Fitting a nanobody to a CPCC family cysteine-rich protein

The site on this CPCC family cysteine-rich protein from Bacillales mixes oily side chains with charged ones and with backbone groups able to form hydrogen bonds. A binder has to cover the oily surface without stranding polar atoms that would otherwise pair with water. All structures and outcomes here are computed, so every effect on binding is a prediction rather than a measurement.

The target sequence: MQREKCPCCGFPTLDERGGYDICELCNWEDDGQDDLYADEVWGGPNGDYSLTEARRNFNKHLIMYRDNINILSQTDKKLKPKRS

The starting binder, a 125-residue nanobody: DVQLVESGGGSVQAGGSLRLSCAASGKTYGIDVMGWFRQAPGKEREGVAAGIVSLGSTYYADSVKGRFTVSLDNAENTVYLQMNSLKPEDTALYYCAARVTIGLGEDDDVIITYWGQGTQVTVSS

Folding the sequences together gives this model.
Amino acid sequence: MQREKCPCCGFPTLDERGGYDICELCNWEDDGQDDLYADEVWGGPNGDYSLTEARRNFNKHLIMYRDNINILSQTDKKLKPKRS
Amino acid sequence: DVQLVESGGGSVQAGGSLRLSCAASGKTYGIDVMGWFRQAPGKEREGVAAGIVSLGSTYYADSVKGRFTVSLDNAENTVYLQMNSLKPEDTALYYCAARVTIGLGEDDDVIITYWGQGTQVTVSS
Repeated sequence: MQREKCPCCGFPTLDERGGYDICELCNWEDDGQDDLYADEVWGGPNGDYSLTEARRNFNKHLIMYRDNINILSQTDKKLKPKRS
Repeated sequence: DVQLVESGGGSVQAGGSLRLSCAASGKTYGIDVMGWFRQAPGKEREGVAAGIVSLGSTYYADSVKGRFTVSLDNAENTVYLQMNSLKPEDTALYYCAARVTIGLGEDDDVIITYWGQGTQVTVSS
């Protein structure tokens, strides 16, 4: 299956663009936001993050979120990283 | 509290192979992502390959797919990048990165990310 690039991290982690898939690498939920609107906060599943901010955060922290703090409190339903 | 040390860089002729290593030391339990990034002179840093420990997933940039292989040694907290069929365009400073989750197994996890200092790869024609 061809994977689509996540607009936040650039890796091919998504099945399709704009389908609300959650990137398993950076945790961006792809609501269809792209370069044209990257500075806007759309307020949906990504909360108050713009794509521009999420990209900057990924470049620093390998995750879309601000700072190296508790991610689960911001996105409980999206990220439960402990599998084992 | 985690240090990453890259090794294995060097000079090679086009078509050759190199294997990069990135050894994590310190408090390394909880590493959940390891990956490789590169930056050529005058260009932005780009992702090359990444592995997600908990899922066993690996991802590659289109420019290296089929030529590079990332592998993780969880017992040694080391990530490798096997680079085959090298091209002059692969010349760059290669960085290792590790994402560490520290938490209680509840909704209070903390993410900390560490970067290595980089190892140079030079591919001549």

Residues are numbered sequentially along each chain, without an antibody numbering scheme. Substitutions are always in the binder, and each step is compared with the baseline, the best design up to that point.

Q: What do I52E in CDR2, with D107K and I112N in CDR3, do to the starting design?

A: Predicted affinity is lower, and the substitutions are dropped. Binder I52 originally lies against target E24 and L25, D107 sits near the like-charged target D76, and I112 grazes target N68. The variant cannot be placed with confidence, so its contacts are unknown. A glutamate beside target E24 could cost more than reversing the charge at 107 gains, but that is conjecture.

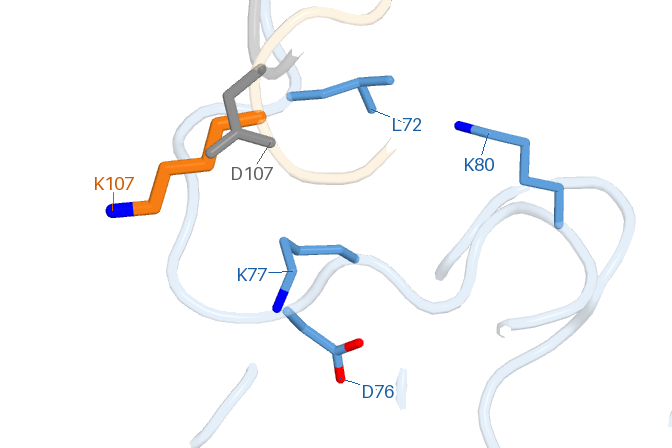
D107K near target L72, D76, K77 and K80, with the old side chain gray, the new one orange and target residues blue. Dashes in these pictures mark polar contacts in a single prediction; the discussion ignores those that don't recur across predictions.

Q: How does T113A in CDR3 fare?

A: It ranks higher and becomes the baseline. The threonine touches target H61 and L62 and hydrogen-bonds to the H61 backbone. Alanine gives up the bond but still touches those residues. A small nonpolar side chain may simply fit better, with the bond not repaying the cost of taking a hydroxyl out of water.

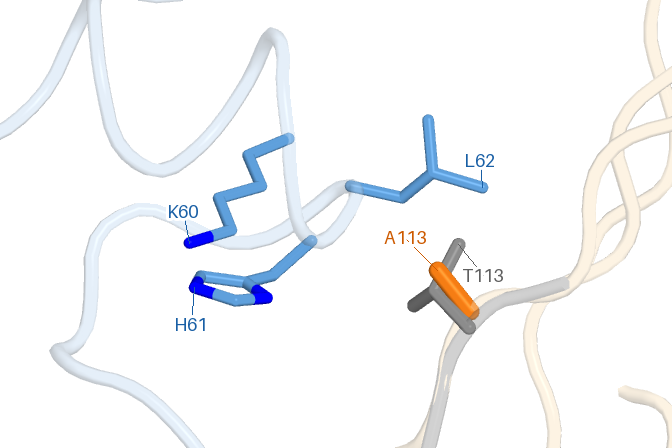
T113A beside target K60, H61 and L62.

Q: What follows from G30D and V33Y in CDR1?

A: Predicted affinity is higher, and the pair is carried forward. Binder V33 touches only target L25, whereas tyrosine reaches L62 as well and hydrogen-bonds to the backbones of these leucines. A ring tipped with a hydroxyl suits a spot where oily side chains adjoin polar backbone. Position 30 has no lasting contact before or after, so Y33 is the likelier cause, though it is not tested alone.

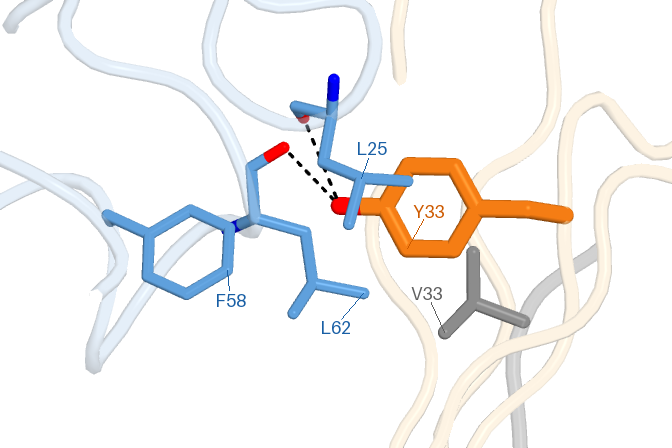
V33Y with target L25, F58 and L62.

Q: Suppose Y29S in CDR1 comes with E106Y and D109I in CDR3?

A: The design ranks lower. Binder I109 gains contact with target I71 and Q74 and a backbone-to-backbone hydrogen bond with I71, while positions 29 and 106 stay clear of the target. Meanwhile binder Y33 loses its hydrogen bonds, which may outweigh the new contacts.

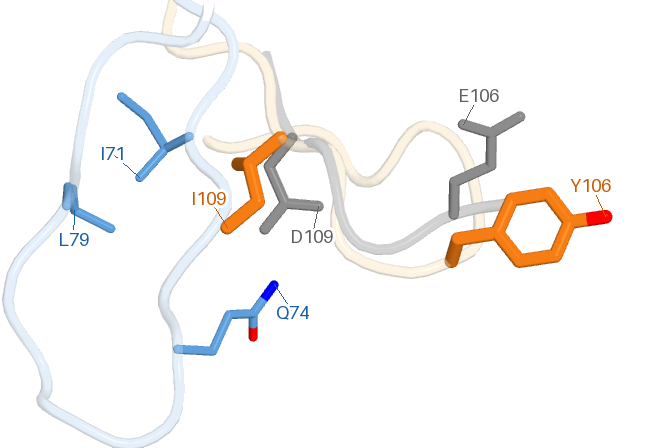
D109I and E106Y near target I71, Q74 and L79, with the old binder superimposed on the new pose.

Q: What about Y29R and Y33H in CDR1, plus Y59H in CDR2?

A: Predicted affinity is lower. Binder H33 stays against target L25 but no longer reaches L62, bonding to the E24 backbone instead. Binder H59 keeps the tyrosine's hydrogen bond to target E24 but loses P12. Binder S57 gains a bond to E24, and R29 makes no lasting contact. The smaller rings seem to cover the nonpolar surface less well.

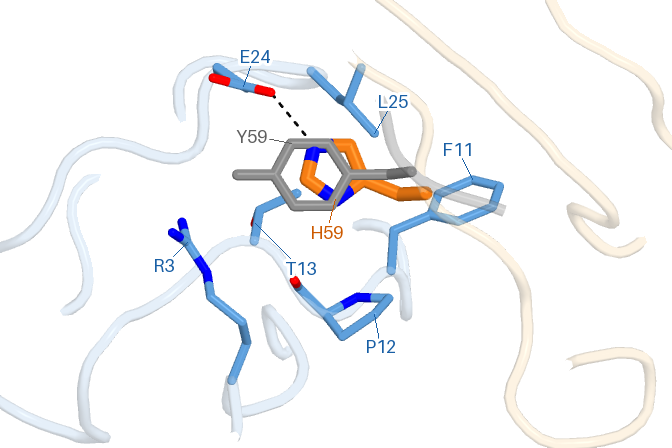
Y59H among target F11, P12, T13, E24 and L25.

Q: What does V110I in CDR3 do?

A: The ranking is essentially unchanged, and the baseline keeps valine. The longer isoleucine reaches target I69, where valine has no regular partner, but this extra contact appears to count for little.

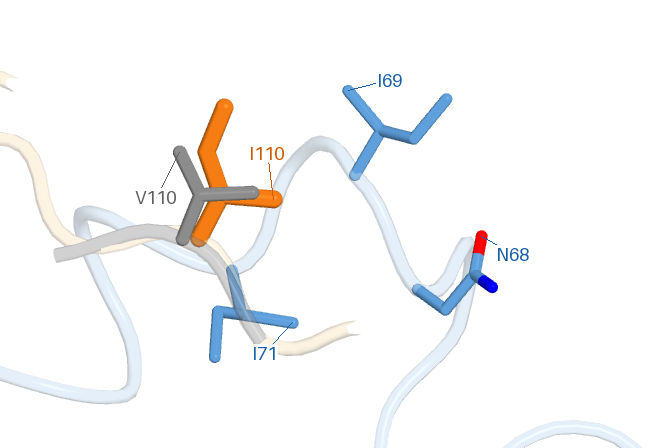
V110I near target N68, I69 and I71, with the old binder overlaid on the new pose.

Q: And Y29E by itself?

A: This variant ranks lower. Neither tyrosine nor glutamate at 29 holds a contact with the target, yet binder Y33 loses its hydrogen bonds to the target L25 and L62 backbones. Y29 may help shape CDR1 so that Y33 points the right way, an indirect role consistent with the earlier results for serine and arginine.

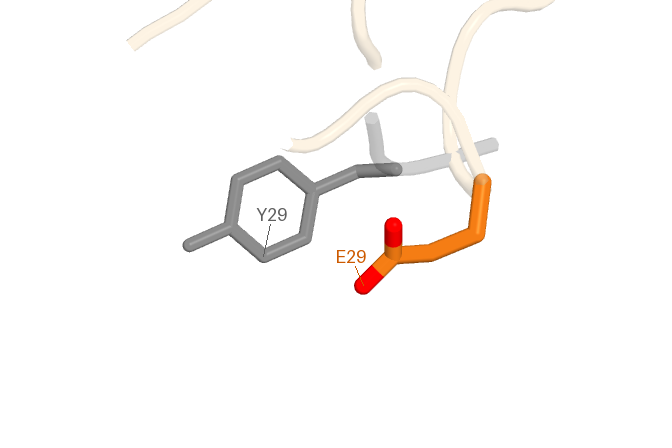
Y29E, with the old binder overlaid on the new pose and no target residue close enough to draw.

Q: How do Y29H, Y59I and the CDR3 substitution L104T fare together?

A: Predicted affinity is much lower. Binder I59 still lies against target F11, P12 and L25, but it loses T13 and, lacking a hydroxyl, can touch E24 without bonding to it. Positions 29 and 104 remain off the target, and the Y33 bonds vanish again. Weakening CDR1 and CDR2 together could explain the size of the drop.

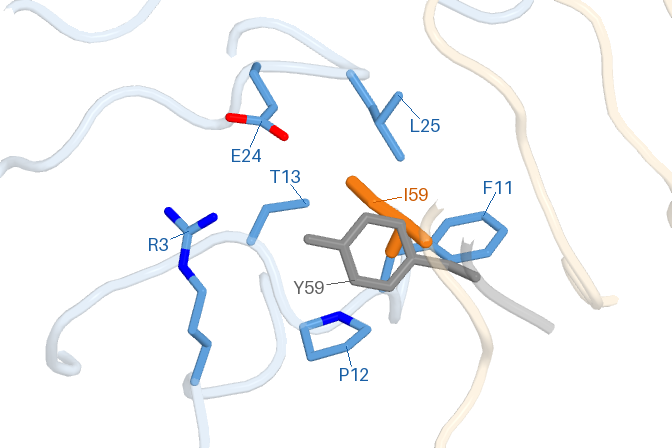
Y59I among target F11, P12, T13, E24 and L25.

Q: What happens with G103R and D108G in CDR3?

A: The pair ranks below the baseline. Neither original residue engages the target. Binder R103 now brushes target D76, K78 and L79, and G108 brushes K80 and P81. These glancing contacts seem poor compensation for the Y33 hydrogen bonds, which are lost here too.

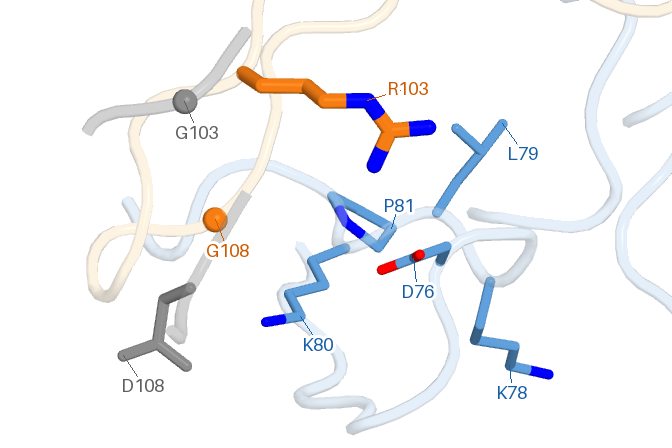
D108G and G103R near target D76, K78, L79, K80 and P81.

Q: What if Y33W is combined with R99G in CDR3?

A: The design ranks far lower, and no reliable pose emerges. In the baseline, binder Y33 and R99 each hydrogen-bond to the backbones of target L25 and L62. Glycine has no side chain for that job, and tryptophan is bulkier than tyrosine and lacks its hydroxyl. The center of the interface is probably disrupted, though the blame cannot be divided.

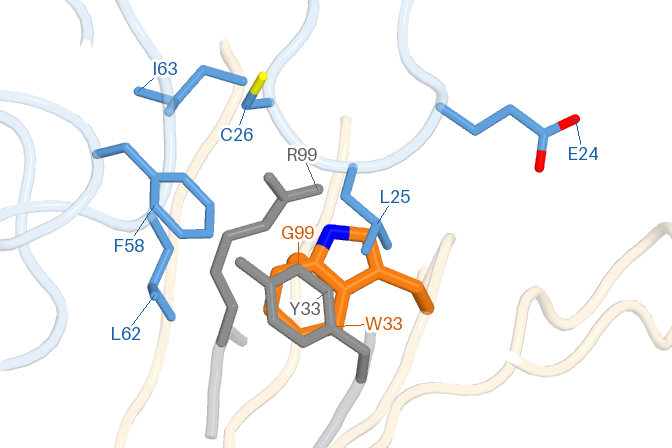
Y33W and R99G with target E24, L25, F58, L62 and I63.

Q: Where do Y33N and L104F leave the design?

A: They leave it with lower predicted affinity. Binder N33 only skims target E24 and L25, and F104, like the leucine before it, finds no partner. The binder shifts, bringing its R99 against target I63. Asparagine can form hydrogen bonds, but it looks too short and polar to span the leucines.

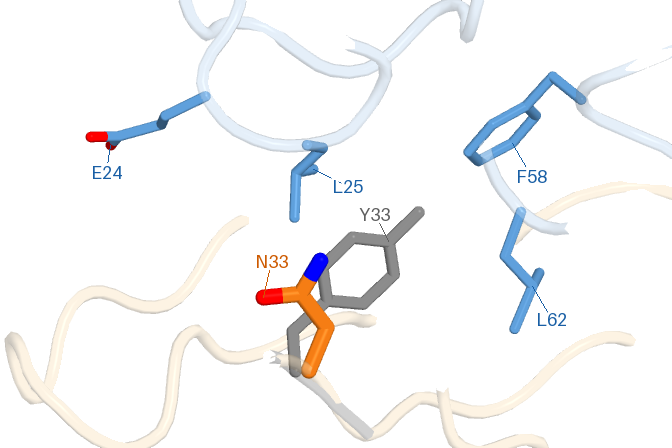
Y33N with target E24, L25, F58 and L62.

Q: What comes of D108G with D109V?

A: The ranking is lower. Neither aspartate has a persistent target contact in this baseline, and afterward only V109 makes a faint one, with target L72. The contacts do not explain the loss.

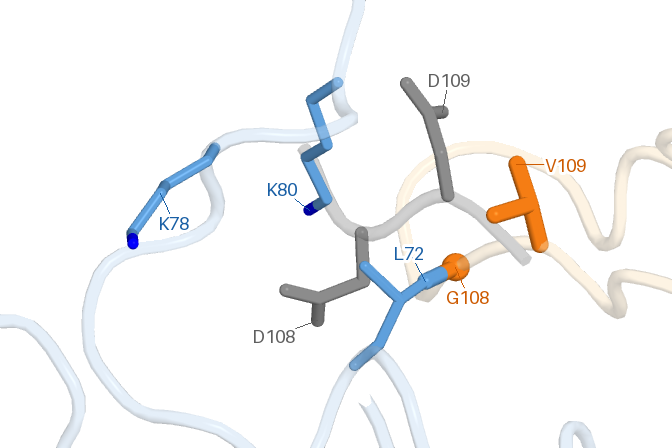
D109V and D108G near target L72, K78 and K80.

Q: How about R99V with D108N?

A: Predicted affinity comes out lower. Binder V99 still touches target L62 but cannot make arginine's hydrogen bonds to the target backbone, and N108 merely grazes target N70. Binder Y33 also loses its bond to L25, and A97 its contact with L62. Arginine's length and polar tip may help hold this whole cluster together.

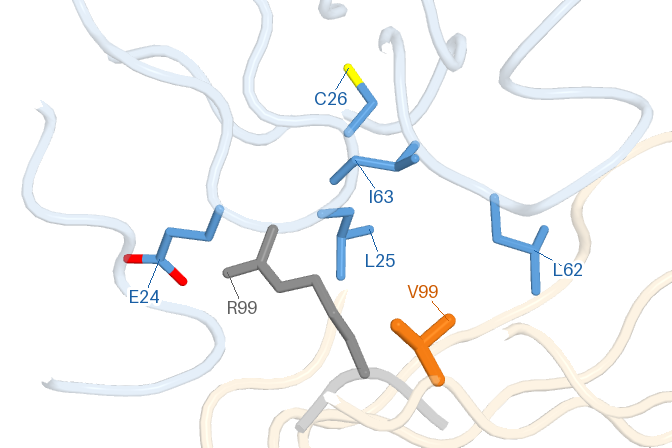
R99V with target E24, L25, C26, L62 and I63.

Q: What is the effect of Y59F alongside I111D in CDR3?

A: The variant ranks lower. Without the hydroxyl, binder F59 loses the bond to target E24, and it also slips off P12. Binder D111 presses a charge against the oily target I63, which isoleucine only brushes. The pose moves, R99 meets I63, and the Y33 bonds disappear. Either substitution could be responsible.

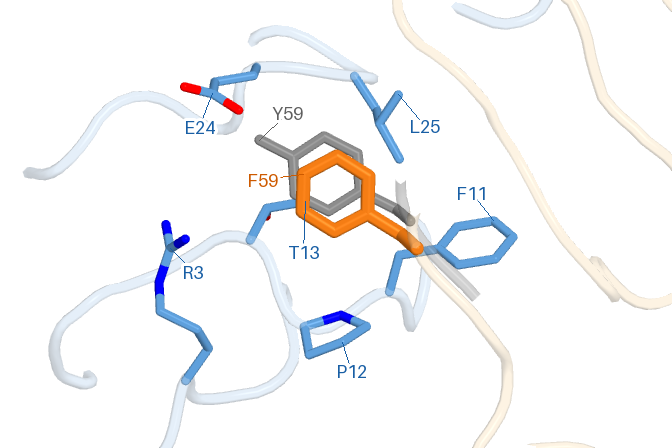
Y59F among target F11, P12, T13, E24 and L25.

Q: And if Y33P, Y59N and I111V come together?

A: Predicted affinity is far lower. Binder P33 retains only its contact with target L25, and V111 just grazes I63. Binder N59 keeps the bond to target E24 and touches F11, but loses P12, T13 and L25. The shifted pose brings binder L55 to E24 and R99 to I63, apparently too little to replace the aromatic rings.

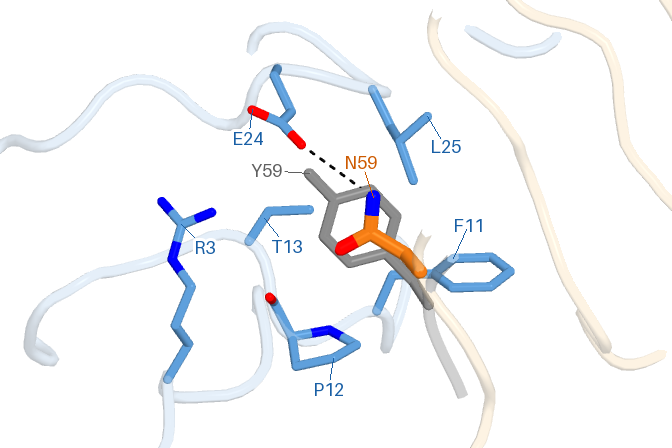
Y59N among target F11, P12, T13, E24 and L25.

Q: What do G103R, I111A and I112E, all in CDR3, produce?

A: The design ranks higher and takes over as the baseline. Binder A111 settles against target I63, which the larger isoleucine only brushes. The backbones of binder D107 and D109 gain hydrogen bonds to target N70, and D109 meets I71. Yet R103 has no lasting contact, E112 sits near the like-charged target D67, and Y33 loses its bond to L25. A smaller residue at 111 may let the loop lie closer, but no variant separates the three substitutions.

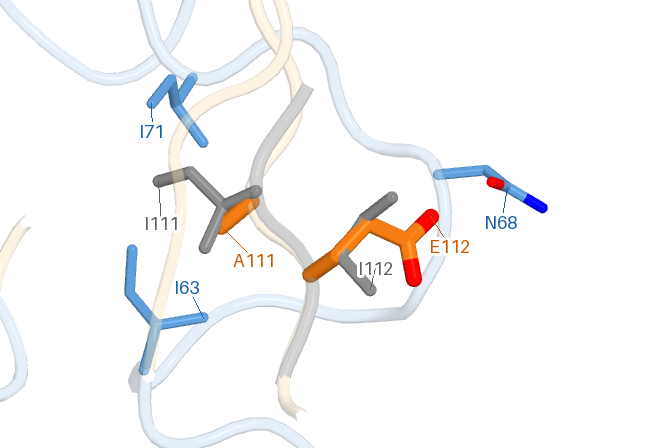
I111A and I112E near target I63, N68 and I71, with the old binder superimposed on the new pose.

Q: What do Y33F, E106I and E112D do from there?

A: They rank much lower. Binder F33 lies against target L25 and L62 but cannot hydrogen-bond to the L62 backbone. Position 106 loses a light contact with target L72, and D112 skims H61 and is no longer close to D67. The missing hydroxyl is a plausible cause, though the CDR3 substitutions may share in the loss.

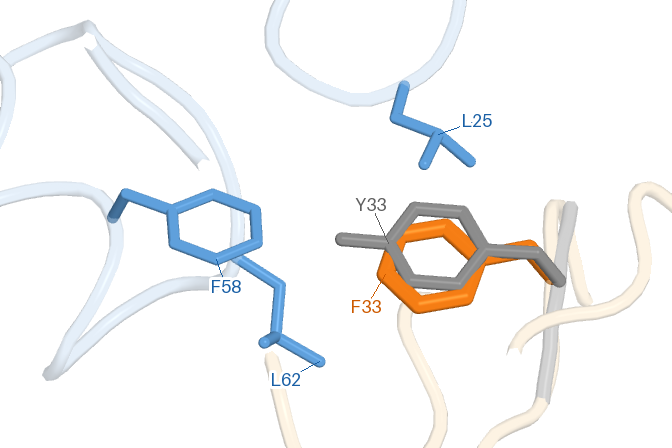
Y33F with target L25, F58 and L62.

Q: What does R99Y do alone?

A: Predicted affinity is lower. Tyrosine preserves arginine's contact with target L62 and I63, but not its hydrogen bonds to the L25 and L62 backbones. Farther along CDR3, the backbone bonds to target N70 and I71 also go. As with valine, touching L62 seems insufficient without arginine's hydrogen-bond donors.

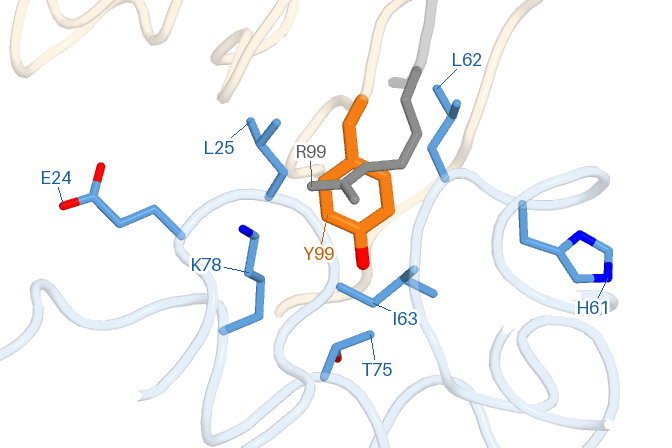
R99Y with target L25, H61, L62 and I63.

Q: How do Y33I, D107G and V110I compare with the baseline?

A: They rank lower. Binder G107 keeps its backbone bond to target N70, and I110 touches N68 as valine does. Binder I33 stays against target L25 but loses the bond to L62. Elsewhere, binder Y59 gains contact with target E24 while F37 loses F11. The loss of tyrosine at 33 is the most evident suspect.

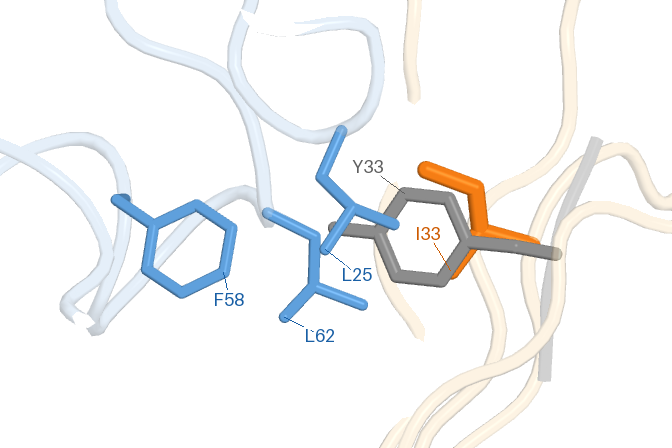
Y33I with target L25, F58 and L62.

The best design overall is the baseline from step 16, carrying G30D, V33Y, G103R, I111A, I112E and T113A. It ranks far higher than the start, and its interface is modeled with confidence.

Its sequence: DVQLVESGGGSVQAGGSLRLSCAASGKTYDIDYMGWFRQAPGKEREGVAAGIVSLGSTYYADSVKGRFTVSLDNAENTVYLQMNSLKPEDTALYYCAARVTIRLGEDDDVAEAYWGQGTQVTVSS

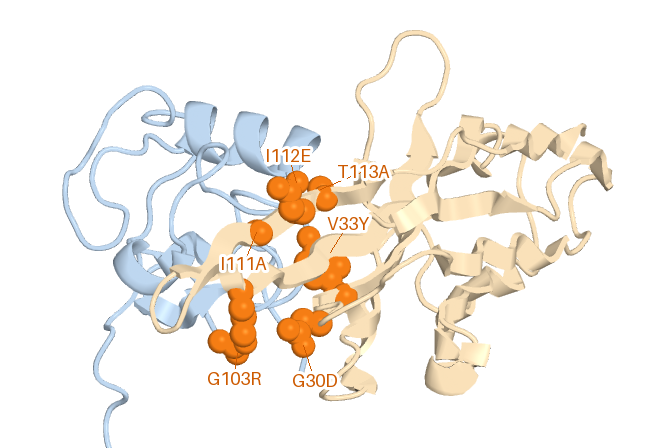
The whole final complex, with the target pale blue, the binder pale orange and side chains that differ from the start as orange spheres.

The predictions favor a binder that covers target L25 and L62 while hydrogen-bonding to their backbones, using tyrosine at 33 and arginine at 99. They also favor tyrosine at 59, whose ring covers target F11, P12 and T13 and whose hydroxyl can bond to E24. Binder F37, A50, I52 and A97 supply nonpolar contact around these, while R45 and W115 bond to the backbones of target N59 and K60, though most of these supporting positions go untested.

In CDR3, the models prefer a small residue at 113, against target H61 and L62, and possibly at 111, against I63, with the loop's backbone close to N70 and I71. They argue against replacing binder Y29, even though it makes no lasting target contact, and against trading the hydrogen-bonding side chains at 33, 59 and 99 for smaller or purely oily ones. Added contacts at the rim bring no predicted gain in the variants where the central ones weaken and the loop merely brushes the target.